User: The target is a T9SS type A sorting domain-containing protein from a Bacteroidales bacterium.

Target sequence: MTLETIVSYAQIPPVCGNNAFQGVDKSKCIVRVALSKVDAYKAADTWGEFVNIQGDEALSIDGLHEESSKVDIYNLQGRLLYPKADIEEVKDALPKGVYLLRQGQRTIKVAF

Starting antibody Fv, numbered sequentially along each chain: VH: QVQLVQSGGGLVKPGGSLRLSCAASGFTISDDYMSWIRQAPGKGLEWVSDIYAVEGGTEYADFVKGRLTISRDNVKNSMYLHMNSLRVEDTAVYYCARITIMDSVWGQGTLVTVSA VL: EIVMTQSPGTLSLSPGETATLSCRASQMIDDIFFAWYQQRRGQAPRLLIYGASTRATDTPDRFRGSGSGTDFILTISRLEPEDFAVYYCQYQESSSLTFGQGTKLEIK

Co-folded model of the target and the binder:
């Protein structure tokens, strides 16, 4: 397994199902959240098990500037929900949860 | 339990039109990304078109050039390929499919023959 | 645009032998979206392997996918008569699907 990074845009750490992070090495995986929310994630039950929770200034304002670029959004079962989507346009329409986001050759897990 | 059943093929002259149908059962077709794939006699598989879940759009292979149009009827739980300005090179078996990272469901295929 | 190139075009073998089929991507790809399909004569394609190496439901364990990045291999051990078919590699891009041109595995 090569999952290295999880990004969460959620202002409140989402409640995750038991299998949301199955197979993830929580001692090595980097969790990136808005800089102002790092402490909240560290204090949350499932999220707090991750050793490497980092604040990201780009996630605190409008997300990554590459986020205005198109991404493919999959659920964890591998179904394509939104191809070539603008995250800002779809994030409020997505149920809270964990998704696979693909941009070019990069695929990451993202919580909303 | 999940099935795709196709209909609507046949023989048509160049420049003609056809509509291919793909009826889904065991799932709601508007919830899924759906595809048309074709296969010319003795040749390989070639992607034609996609239609996205309810709020998504459509995409087409470059060779389509506006001649083929994908659509969906959520009441009939069916997907269509509207074929216009057909050329001899469009002769193929056309499959509808639901393809995910981990699974696929295919229709049985519908032959379209374009011949003078 | 990513092109998938399969080799050989045709492979002639006998039941009981081992087949090795290759697929090369024109650039580095994400293994998660790479798949192998089987198409028997007169049938629709069937998913065999997804994620480059994970067998799909009902895929016999004699089918093994391997490789990563640009070079992918399908190995079929102890060939059975029903394995003589055409095999396609497939890659899911942003909003399109790309198939290799196919490898025909035929009985010698």
């Amino acid at each position: 397994m090569t999952l290295e990074t999880i990004v969460s845009y959620a202002q409140i750490p989402p409640v995750c199902g038991n299998n949301a992070f199955q197979g993830v090495d929580k001692s090595k995986c980097i969790v990136r959240v808005a800089l102002s929310k790092v402490d909240a994630y560290k204090a949350a039950d499932t999220w707090g098990e991750f050793v490497n929770i980092q604040g990201d200034e780009a996630l605190s304002i409008d997300g990554l500037h590459e986020e205005s670029s198109k991404v493919d959004i999959y659920n964890l079962q591998g179904r394509l929900l939104y191809p070539k989507a603008d995250i800002e346009e779809v994030k409020d329409a997505l149920p809270k949860g964990v998704y696979l986001l693909r941009q070019g050759q990069r695929t990451i897990k993202v919580a909303f | 339990q999940v099935q795709l059943v196709q209909s609507g093929g046949g023989l048509v002259k160049p420049g003609g039109s056809l509509r291919l149908s793909c009826a889904a059962s065991g799932f709601t077709i508007s919830d899924d990304y759906m595809s048309w794939i074709r296969q010319a006699p003795g040749k390989g598989l070639e992607w034609v078109s996609d239609i996205y879940a309810v709020e998504g759009g459509t995409e087409y292979a470059d060779f389509v050039k506006g001649r083929l149009t994908i659509s969906r009827d959520n009441v009939k739980n069916s997907m269509y390929l509207h074929m216009n300005s057909l050329r001899v090179e469009d002769t193929a078996v056309y499959y509808c499919a639901r393809i995910t990272i981990m699974d696929s469901v295919w229709g049985q295929g519908t032959l379209v023959t374009v011949s003078a | 645009e990513i092109v998938m190139t399969q080799s050989p075009g045709t492979l002639s073998l006998s039941p009981g032998e081992t087949a090795t089929l290759s697929c090369r991507a024109s650039q580095m790809i994400d293994d998660i979206f790479f798949a192998w399909y089987q198409q028997r004569r007169g049938q629709a394609p069937r998913l065999l392997i997804y994620g480059a190496s994970t067998r799909a439901t009902d895929t016999p364990d004699r089918f093994r996918g391997s490789g990563s990045g640009t070079d992918f291999i399908l190995t079929i051990s102890r060939l059975e008569p029903e394995d003589f078919a055409v095999y396609y590699c497939q890659y899911q891009e942003s909003s399109s699907l790309t198939f290799g041109q196919g490898t025909k595995l035929e009985i010698k």

Model: All structures and binding outcomes here are computed, with no affinity measurements behind them.

User: Heavy Tyr33 rests on target Leu80, heavy Tyr52 on Pro83, and light Ile32 grazes Thr107. Which binds more tightly, the starting sequence or heavy Y33T + Y52F with light I32E?

Model: The variant is predicted to, and becomes the parent sequence. Thr33 only brushes Leu80, while Phe52 covers both Leu80 and Pro83. Glu32 grazes Leu100, and light Tyr91 and Glu93 gain contacts with target Gln105. Shrinking heavy 33 may let the ring at 52 settle onto this hydrophobic patch, though no replacement is tested alone.

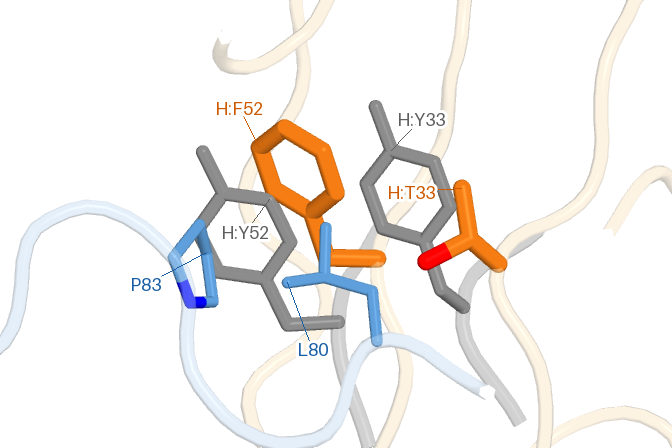
Heavy Y52F and Y33T beside Leu80 and Pro83, with old side chains gray, new ones orange and target residues blue. Here and below, any dashes link polar atoms that lie close in one sampled model; the text follows the consensus of the predictions, so the two can differ.

User: Heavy Met102 lies against target Gln77, and light Ser95 skims Lys84. Tell me what heavy M102Y with light S95D does to affinity.

Model: Predicted affinity is about unchanged, so the parent sequence stays. Tyr102 reaches Gly78 as well as Gln77. Asp95 forms a salt bridge with Lys84, but heavy Glu59 loses its own, so one ion pair may simply substitute for another.

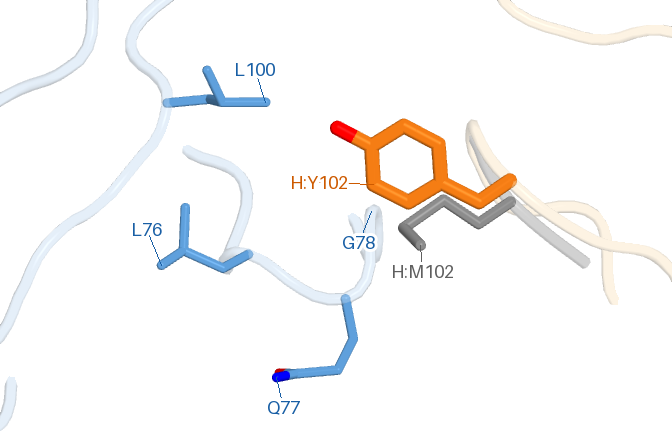
Heavy M102Y with target Leu76, Gln77, Gly78 and Leu100.

User: Heavy Ile101 contacts target Tyr74 and Gly78, hydrogen-bonding to Gly78 backbone to backbone. Light Phe33 sits against Tyr74 and Arg102. What is the impact of heavy I101Q with light F33Y?

Model: Modelled binding strength falls sharply, and no reliable pose emerges. Both replacements bring polar groups near Tyr74, where burying them may be costly.

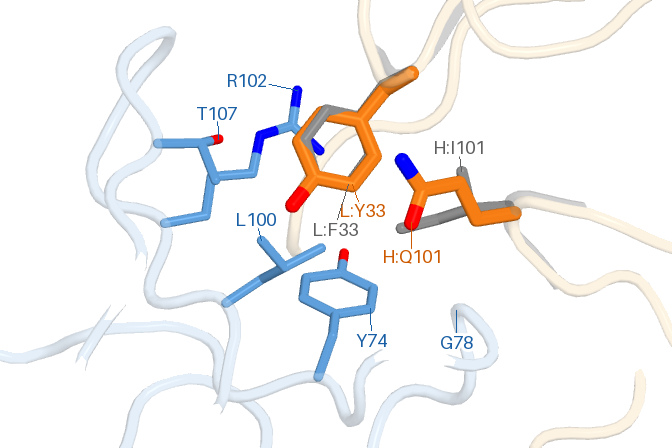
Heavy I101Q and light F33Y, overlaid on the parent pose, near target Tyr74, Gly78 and Arg102.

User: Heavy Thr33 brushes target Leu80, and light Ser95 skims Lys84. Compare heavy T33G plus light S95Q with the parent sequence.

Model: The parent sequence is expected to bind more tightly. The variant cannot be placed confidently, so contacts offer no explanation, although glycine might loosen heavy CDR-H1.

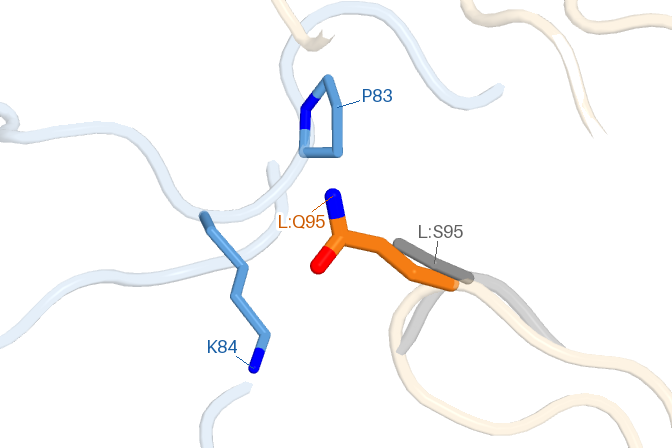
Light S95Q beside target Pro83 and Lys84.

User: Heavy Thr33 is near target Leu80, heavy Glu59 pairs with Lys84, and light Phe33 meets Tyr74 and Arg102. What does heavy T33Y + E59P with light F33M do to affinity?

Model: It greatly lowers predicted affinity and leaves the pose uncertain. Proline cannot keep the salt bridge, and methionine lacks a flat aromatic face; either could matter, as could the restored bulk at heavy 33.

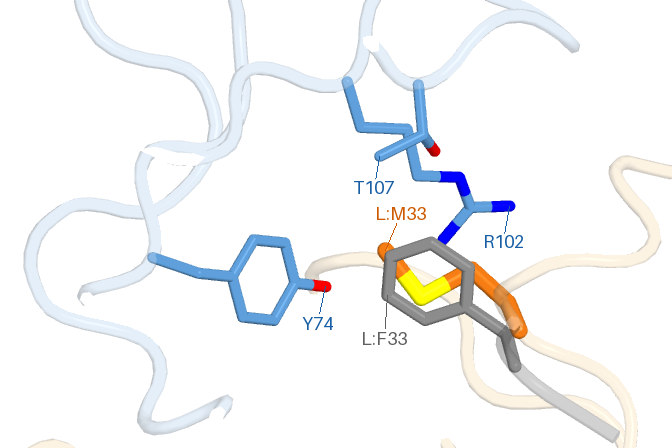
Light F33M with target Tyr74, Arg102 and Thr107.

User: Heavy Asp31 has a backbone hydrogen bond to target Arg79, and light Ile29 just reaches Gln105. Identify the impact of heavy D31S with light I29W.

Model: Computed binding strength decreases, with no dependable pose. Serine removes a negative charge near Arg79, and tryptophan may be too large for its place in CDR-L1.

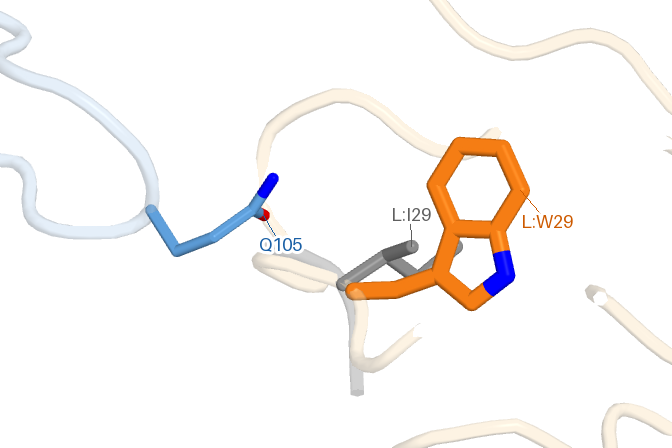
Light I29W beside target Gln105.

User: Heavy Thr33 and Phe52 share target Leu80, with Phe52 also on Pro83. Light Phe33 contacts Tyr74 and Arg102, and the light Gln92 backbone bonds to Arg102. Which binds better, the parent sequence or heavy T33S + F52A with light F33L + Q92M?

Model: The parent sequence, by a wide predicted margin. The variant has no trustworthy pose. Removing two aromatic rings probably strips packing from two separate patches.

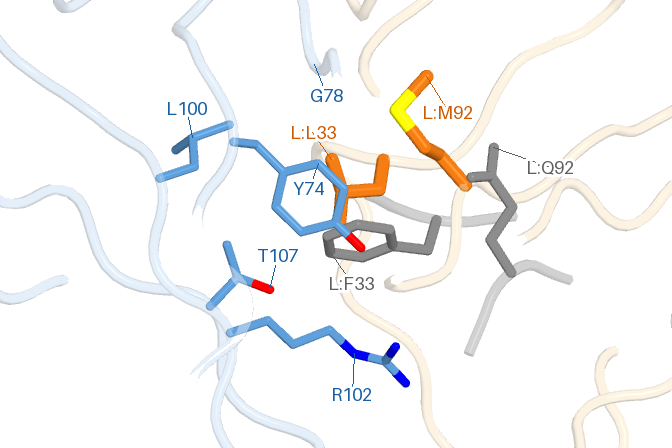
Light F33L and Q92M near target Tyr74, Arg102 and Thr107.

User: Heavy Thr100 touches target Arg79, and heavy Met102 touches Gln77. Light Asp30 lies on Gln105 and hydrogen-bonds to Thr107, while light Asp31 has no lasting contact. Tell me what heavy T100A + M102Y with light D30N + D31N does to affinity.

Model: It raises predicted affinity, and this becomes the parent sequence. Ala100 still meets Arg79, and Tyr102 spans Gln77 and Gly78. Asn30 adds a hydrogen bond to the Gln105 backbone, plausibly because its amide can donate where aspartate cannot; Asn31 still makes no steady contact.

Heavy Thr33 now bonds to the Leu80 backbone and light Glu32 to Thr107, while heavy Glu59 lets go of Lys84 and light Tyr91 of Gln105. The extra hydrogen bonds may explain the gain, but no single replacement can take the credit.

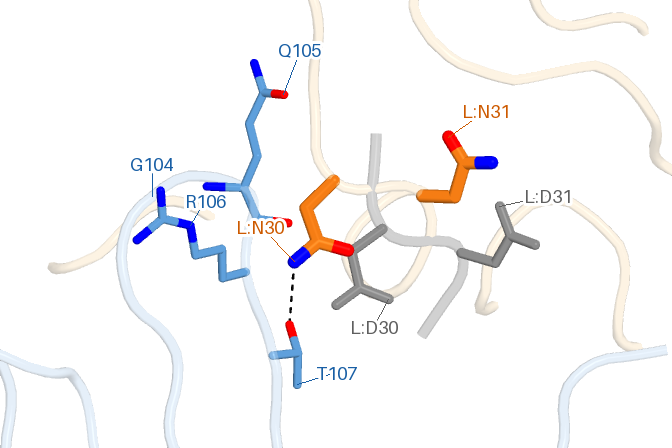
Light D30N and D31N with target Gly104, Gln105, Arg106 and Thr107.

User: Heavy Asp32 lies against target Arg79 in a salt bridge, and light Gln92 bonds to Arg102 through its backbone. What is the impact of heavy D32E with light Q92L?

Model: Modelled binding strength increases, and both replacements are carried forward. The contacts stay the same, so they do not explain the gain. Glutamate's extra reach might suit Arg79, and the bond at light 92 needs only the backbone.

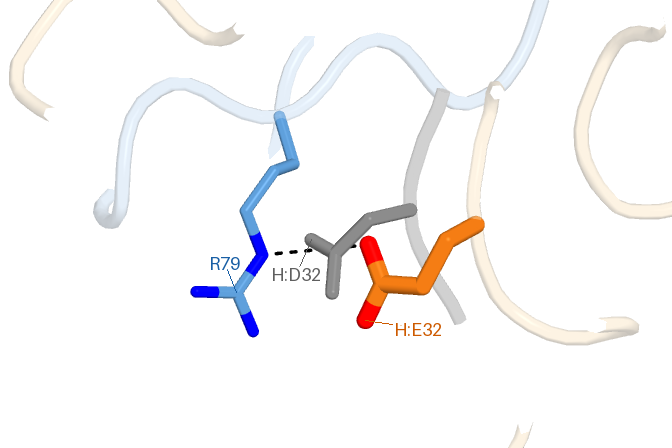
Heavy D32E beside target Arg79.

User: Heavy Val54 rests on target Tyr82, Ala100 on Arg79, and Tyr102 on Gln77 and Gly78. Light Phe33 still meets Tyr74 and Arg102. Compare heavy V54P + A100S + Y102N plus light F33L with the parent sequence.

Model: The parent sequence is predicted to bind far more tightly, and the variant finds no convincing pose. Losing the rings at heavy 102 and light 33 is a plausible cause.

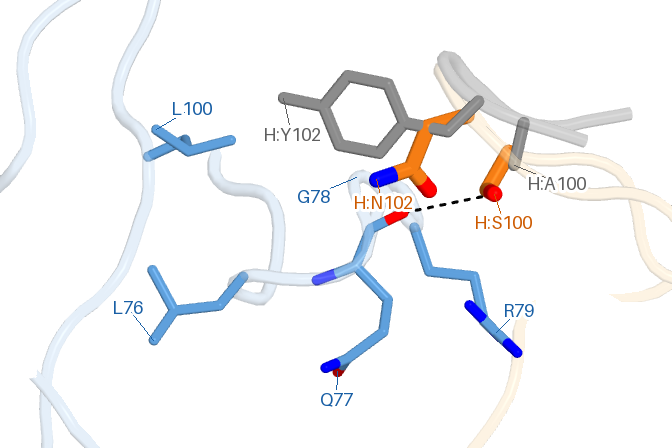
Heavy Y102N and A100S near target Gln77, Gly78 and Arg79.

User: Heavy Thr33 bonds to the target Leu80 backbone, heavy Phe52 covers Leu80 and Pro83, and light Phe33 covers Tyr74 and Arg102. Light Ser94 hydrogen-bonds to Asp72 and touches Lys84. What does heavy T33A + F52Y with light F33L + S94D do to affinity?

Model: Expected affinity drops steeply, and the pose is unresolved. Alanine lacks the threonine hydroxyl, and Asp94 could be repelled by target Asp72. The recurring loss of light Phe33 is also suspect.

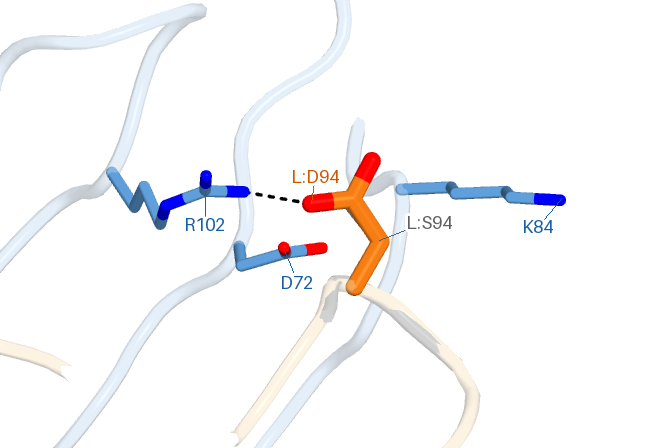
Light S94D with target Asp72, Lys84 and Arg102.

User: Heavy Arg98 lies against target Arg79, two positive charges close together, and light Glu32 hydrogen-bonds to Thr107. Identify the impact of heavy R98F with light E32Y.

Model: Predicted binding strength decreases greatly. Phe98 packs against Arg79 without the repulsion, and Tyr32 against Leu100 and Thr107, but the hydrogen bond is gone. That bond may be worth more than the packing, or Arg98 may support the shape of CDR-H3.

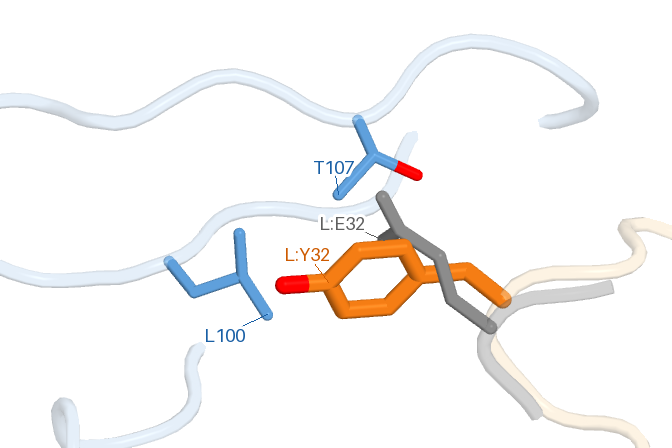
Light E32Y beside target Leu100 and Thr107.

User: Heavy Phe52 contacts target Leu80 and Pro83, and heavy Val54 contacts Tyr82. Light Phe33 meets Tyr74 and Arg102, and light Ser95 skims Pro83 and Lys84. Which binds more tightly, the parent sequence or heavy F52L + V54A with light F33L + S95G?

Model: The predictions strongly favor the parent sequence and give the variant no firm pose. All four side chains shrink, which likely leaves gaps. Leucine is hydrophobic, but cannot stack as phenylalanine can.

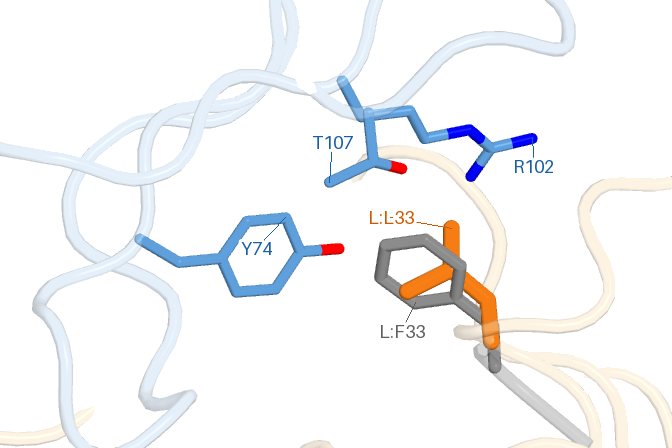
Light F33L with target Tyr74, Arg102 and Thr107.

User: Heavy Glu32 and Ala100 both touch target Arg79, the former through a salt bridge, and heavy Phe52 lies on Leu80 and Pro83. Tell me what heavy E32D + F52Y + A100L does to affinity.

Model: It lowers computed affinity substantially. All those contacts persist, and heavy Val54 even gains Leu81, so they do not account for the drop. Leucine may crowd Arg79, or returning to Asp32 and Tyr52 may undo earlier gains.

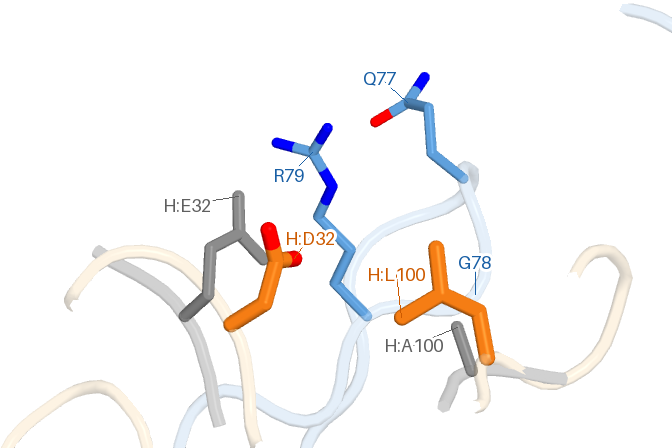
Heavy A100L and E32D with target Gln77, Gly78 and Arg79.

User: Light Phe33 presses against target Tyr74 and Arg102, which light Glu93 only grazes. What is the impact of light F33Y + E93Q?

Model: Modelled binding strength falls heavily, with no credible pose. The site may not accommodate even an added hydroxyl on the ring, though losing a negative charge near Arg102 could also contribute.

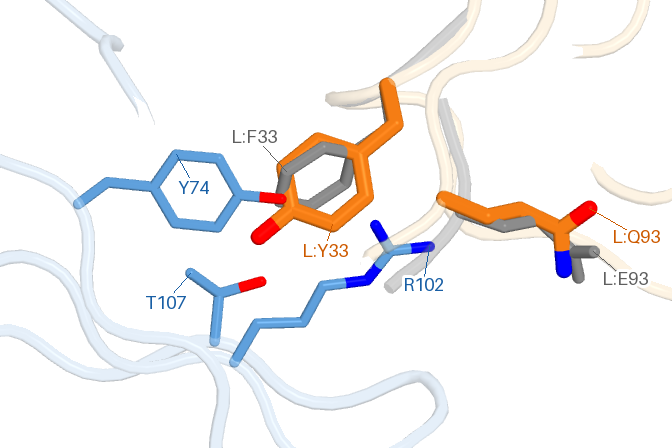
Light F33Y and E93Q, overlaid on the parent pose, with target Tyr74, Arg102 and Thr107.

User: Heavy Val54 rests on target Tyr82, and light Ser95 skims Pro83 and Lys84. Compare heavy V54P plus light S95D with the parent sequence.

Model: The variant is predicted to bind more tightly and becomes the parent sequence. Pro54 keeps the Tyr82 contact, while Asp95 packs against Pro83 and Lys84 and forms a salt bridge with the lysine. Light Asn30 gains a hydrogen bond to the Gly104 backbone, and the light Glu93 backbone gains one to Arg102.

Unlike in the earlier S95D variant, heavy Glu59 has already released Lys84, so this bridge may be a net addition. Proline could also help by stiffening CDR-H2.

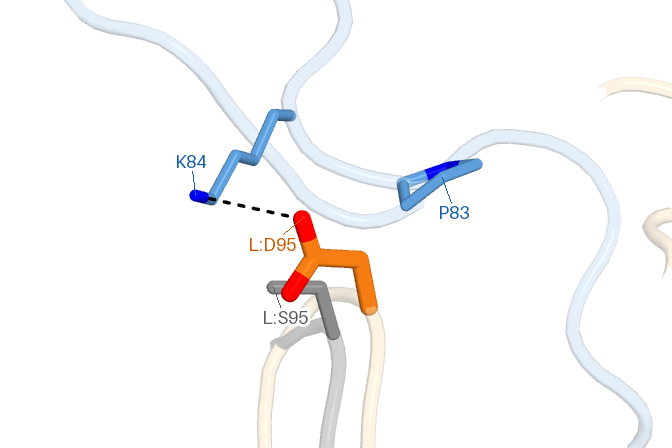
Light S95D beside target Pro83 and Lys84.

User: Heavy Thr33 holds target Leu80, Arg98 adjoins Arg79, Ile101 contacts Tyr74 and Gly78, and Tyr102 spans Gln77 and Gly78. What does heavy T33D + R98K + I101T + Y102A do to affinity?

Model: Predicted affinity is much lower, and the antibody adopts a different pose. Asp33 now pairs with Arg79 and bonds to Asn75 and Gln77, while Lys98 grazes Gln77. Thr101 bonds to the Leu76 backbone and touches Leu100, and Ala102 has no stable contact. The new polar contacts apparently cannot make up for the lost fit around Tyr74 and Gly78.

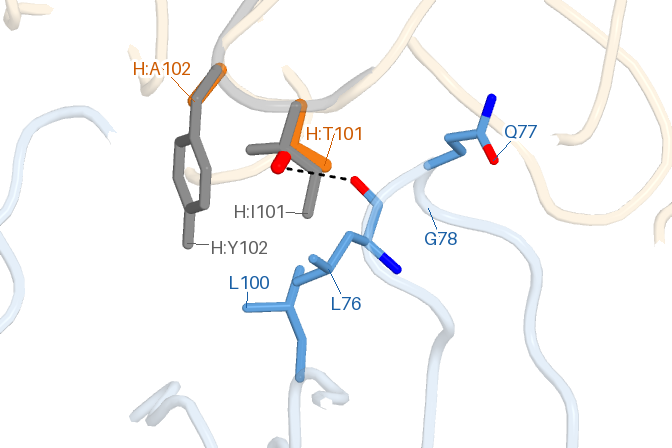
Heavy I101T and Y102A, with the parent overlaid on the variant's pose, near target Leu76, Gln77, Gly78 and Leu100.

User: Which design is best overall, and what does this target want?

Model: The best carries heavy D32E + Y33T + Y52F + V54P + T100A + M102Y and light D30N + D31N + I32E + Q92L + S95D. It has a confidently modelled interface and is predicted to bind far better than the starting sequence.

Its sequence: VH: QVQLVQSGGGLVKPGGSLRLSCAASGFTISDETMSWIRQAPGKGLEWVSDIFAPEGGTEYADFVKGRLTISRDNVKNSMYLHMNSLRVEDTAVYYCARIAIYDSVWGQGTLVTVSA VL: EIVMTQSPGTLSLSPGETATLSCRASQMINNEFFAWYQQRRGQAPRLLIYGASTRATDTPDRFRGSGSGTDFILTISRLEPEDFAVYYCQYLESDSLTFGQGTKLEIK

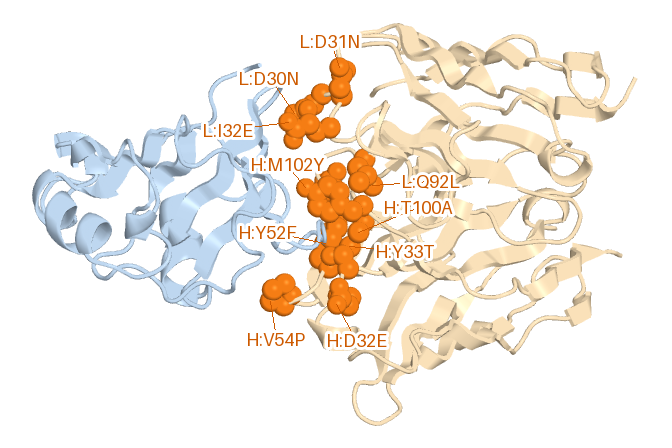
The whole final complex, with the target pale blue, the antibody pale orange and side chains that differ from the start as orange spheres.

The predictions favor nonpolar packing along the target's Tyr74 to Pro83 stretch: light Phe33 against Tyr74 and Arg102, heavy Ile101 against Tyr74 and Gly78, heavy Tyr102 over Gln77 and Gly78, heavy Phe52 on Leu80 and Pro83, and heavy Pro54 on Tyr82. They favor acidic partners for the positive charges, with heavy Glu32 at Arg79 and light Asp95 at Lys84, and a small residue at heavy 100. Hydrogen bonds complete the fit: heavy Thr33 to Leu80, light Asn30 to Gly104, Gln105 and Thr107, light Glu32 to Thr107, light 91 to 93 to Arg102, and light Ser94 to Asp72.

Above all, they argue against replacing light Phe33, since every variant with tyrosine, methionine or leucine there fares far worse. They also disfavor making heavy 101 polar, removing the ring at heavy 52, or putting aromatics at heavy 98 and light 32 together. Every replacement comes with others, so these preferences remain inferences from combinations.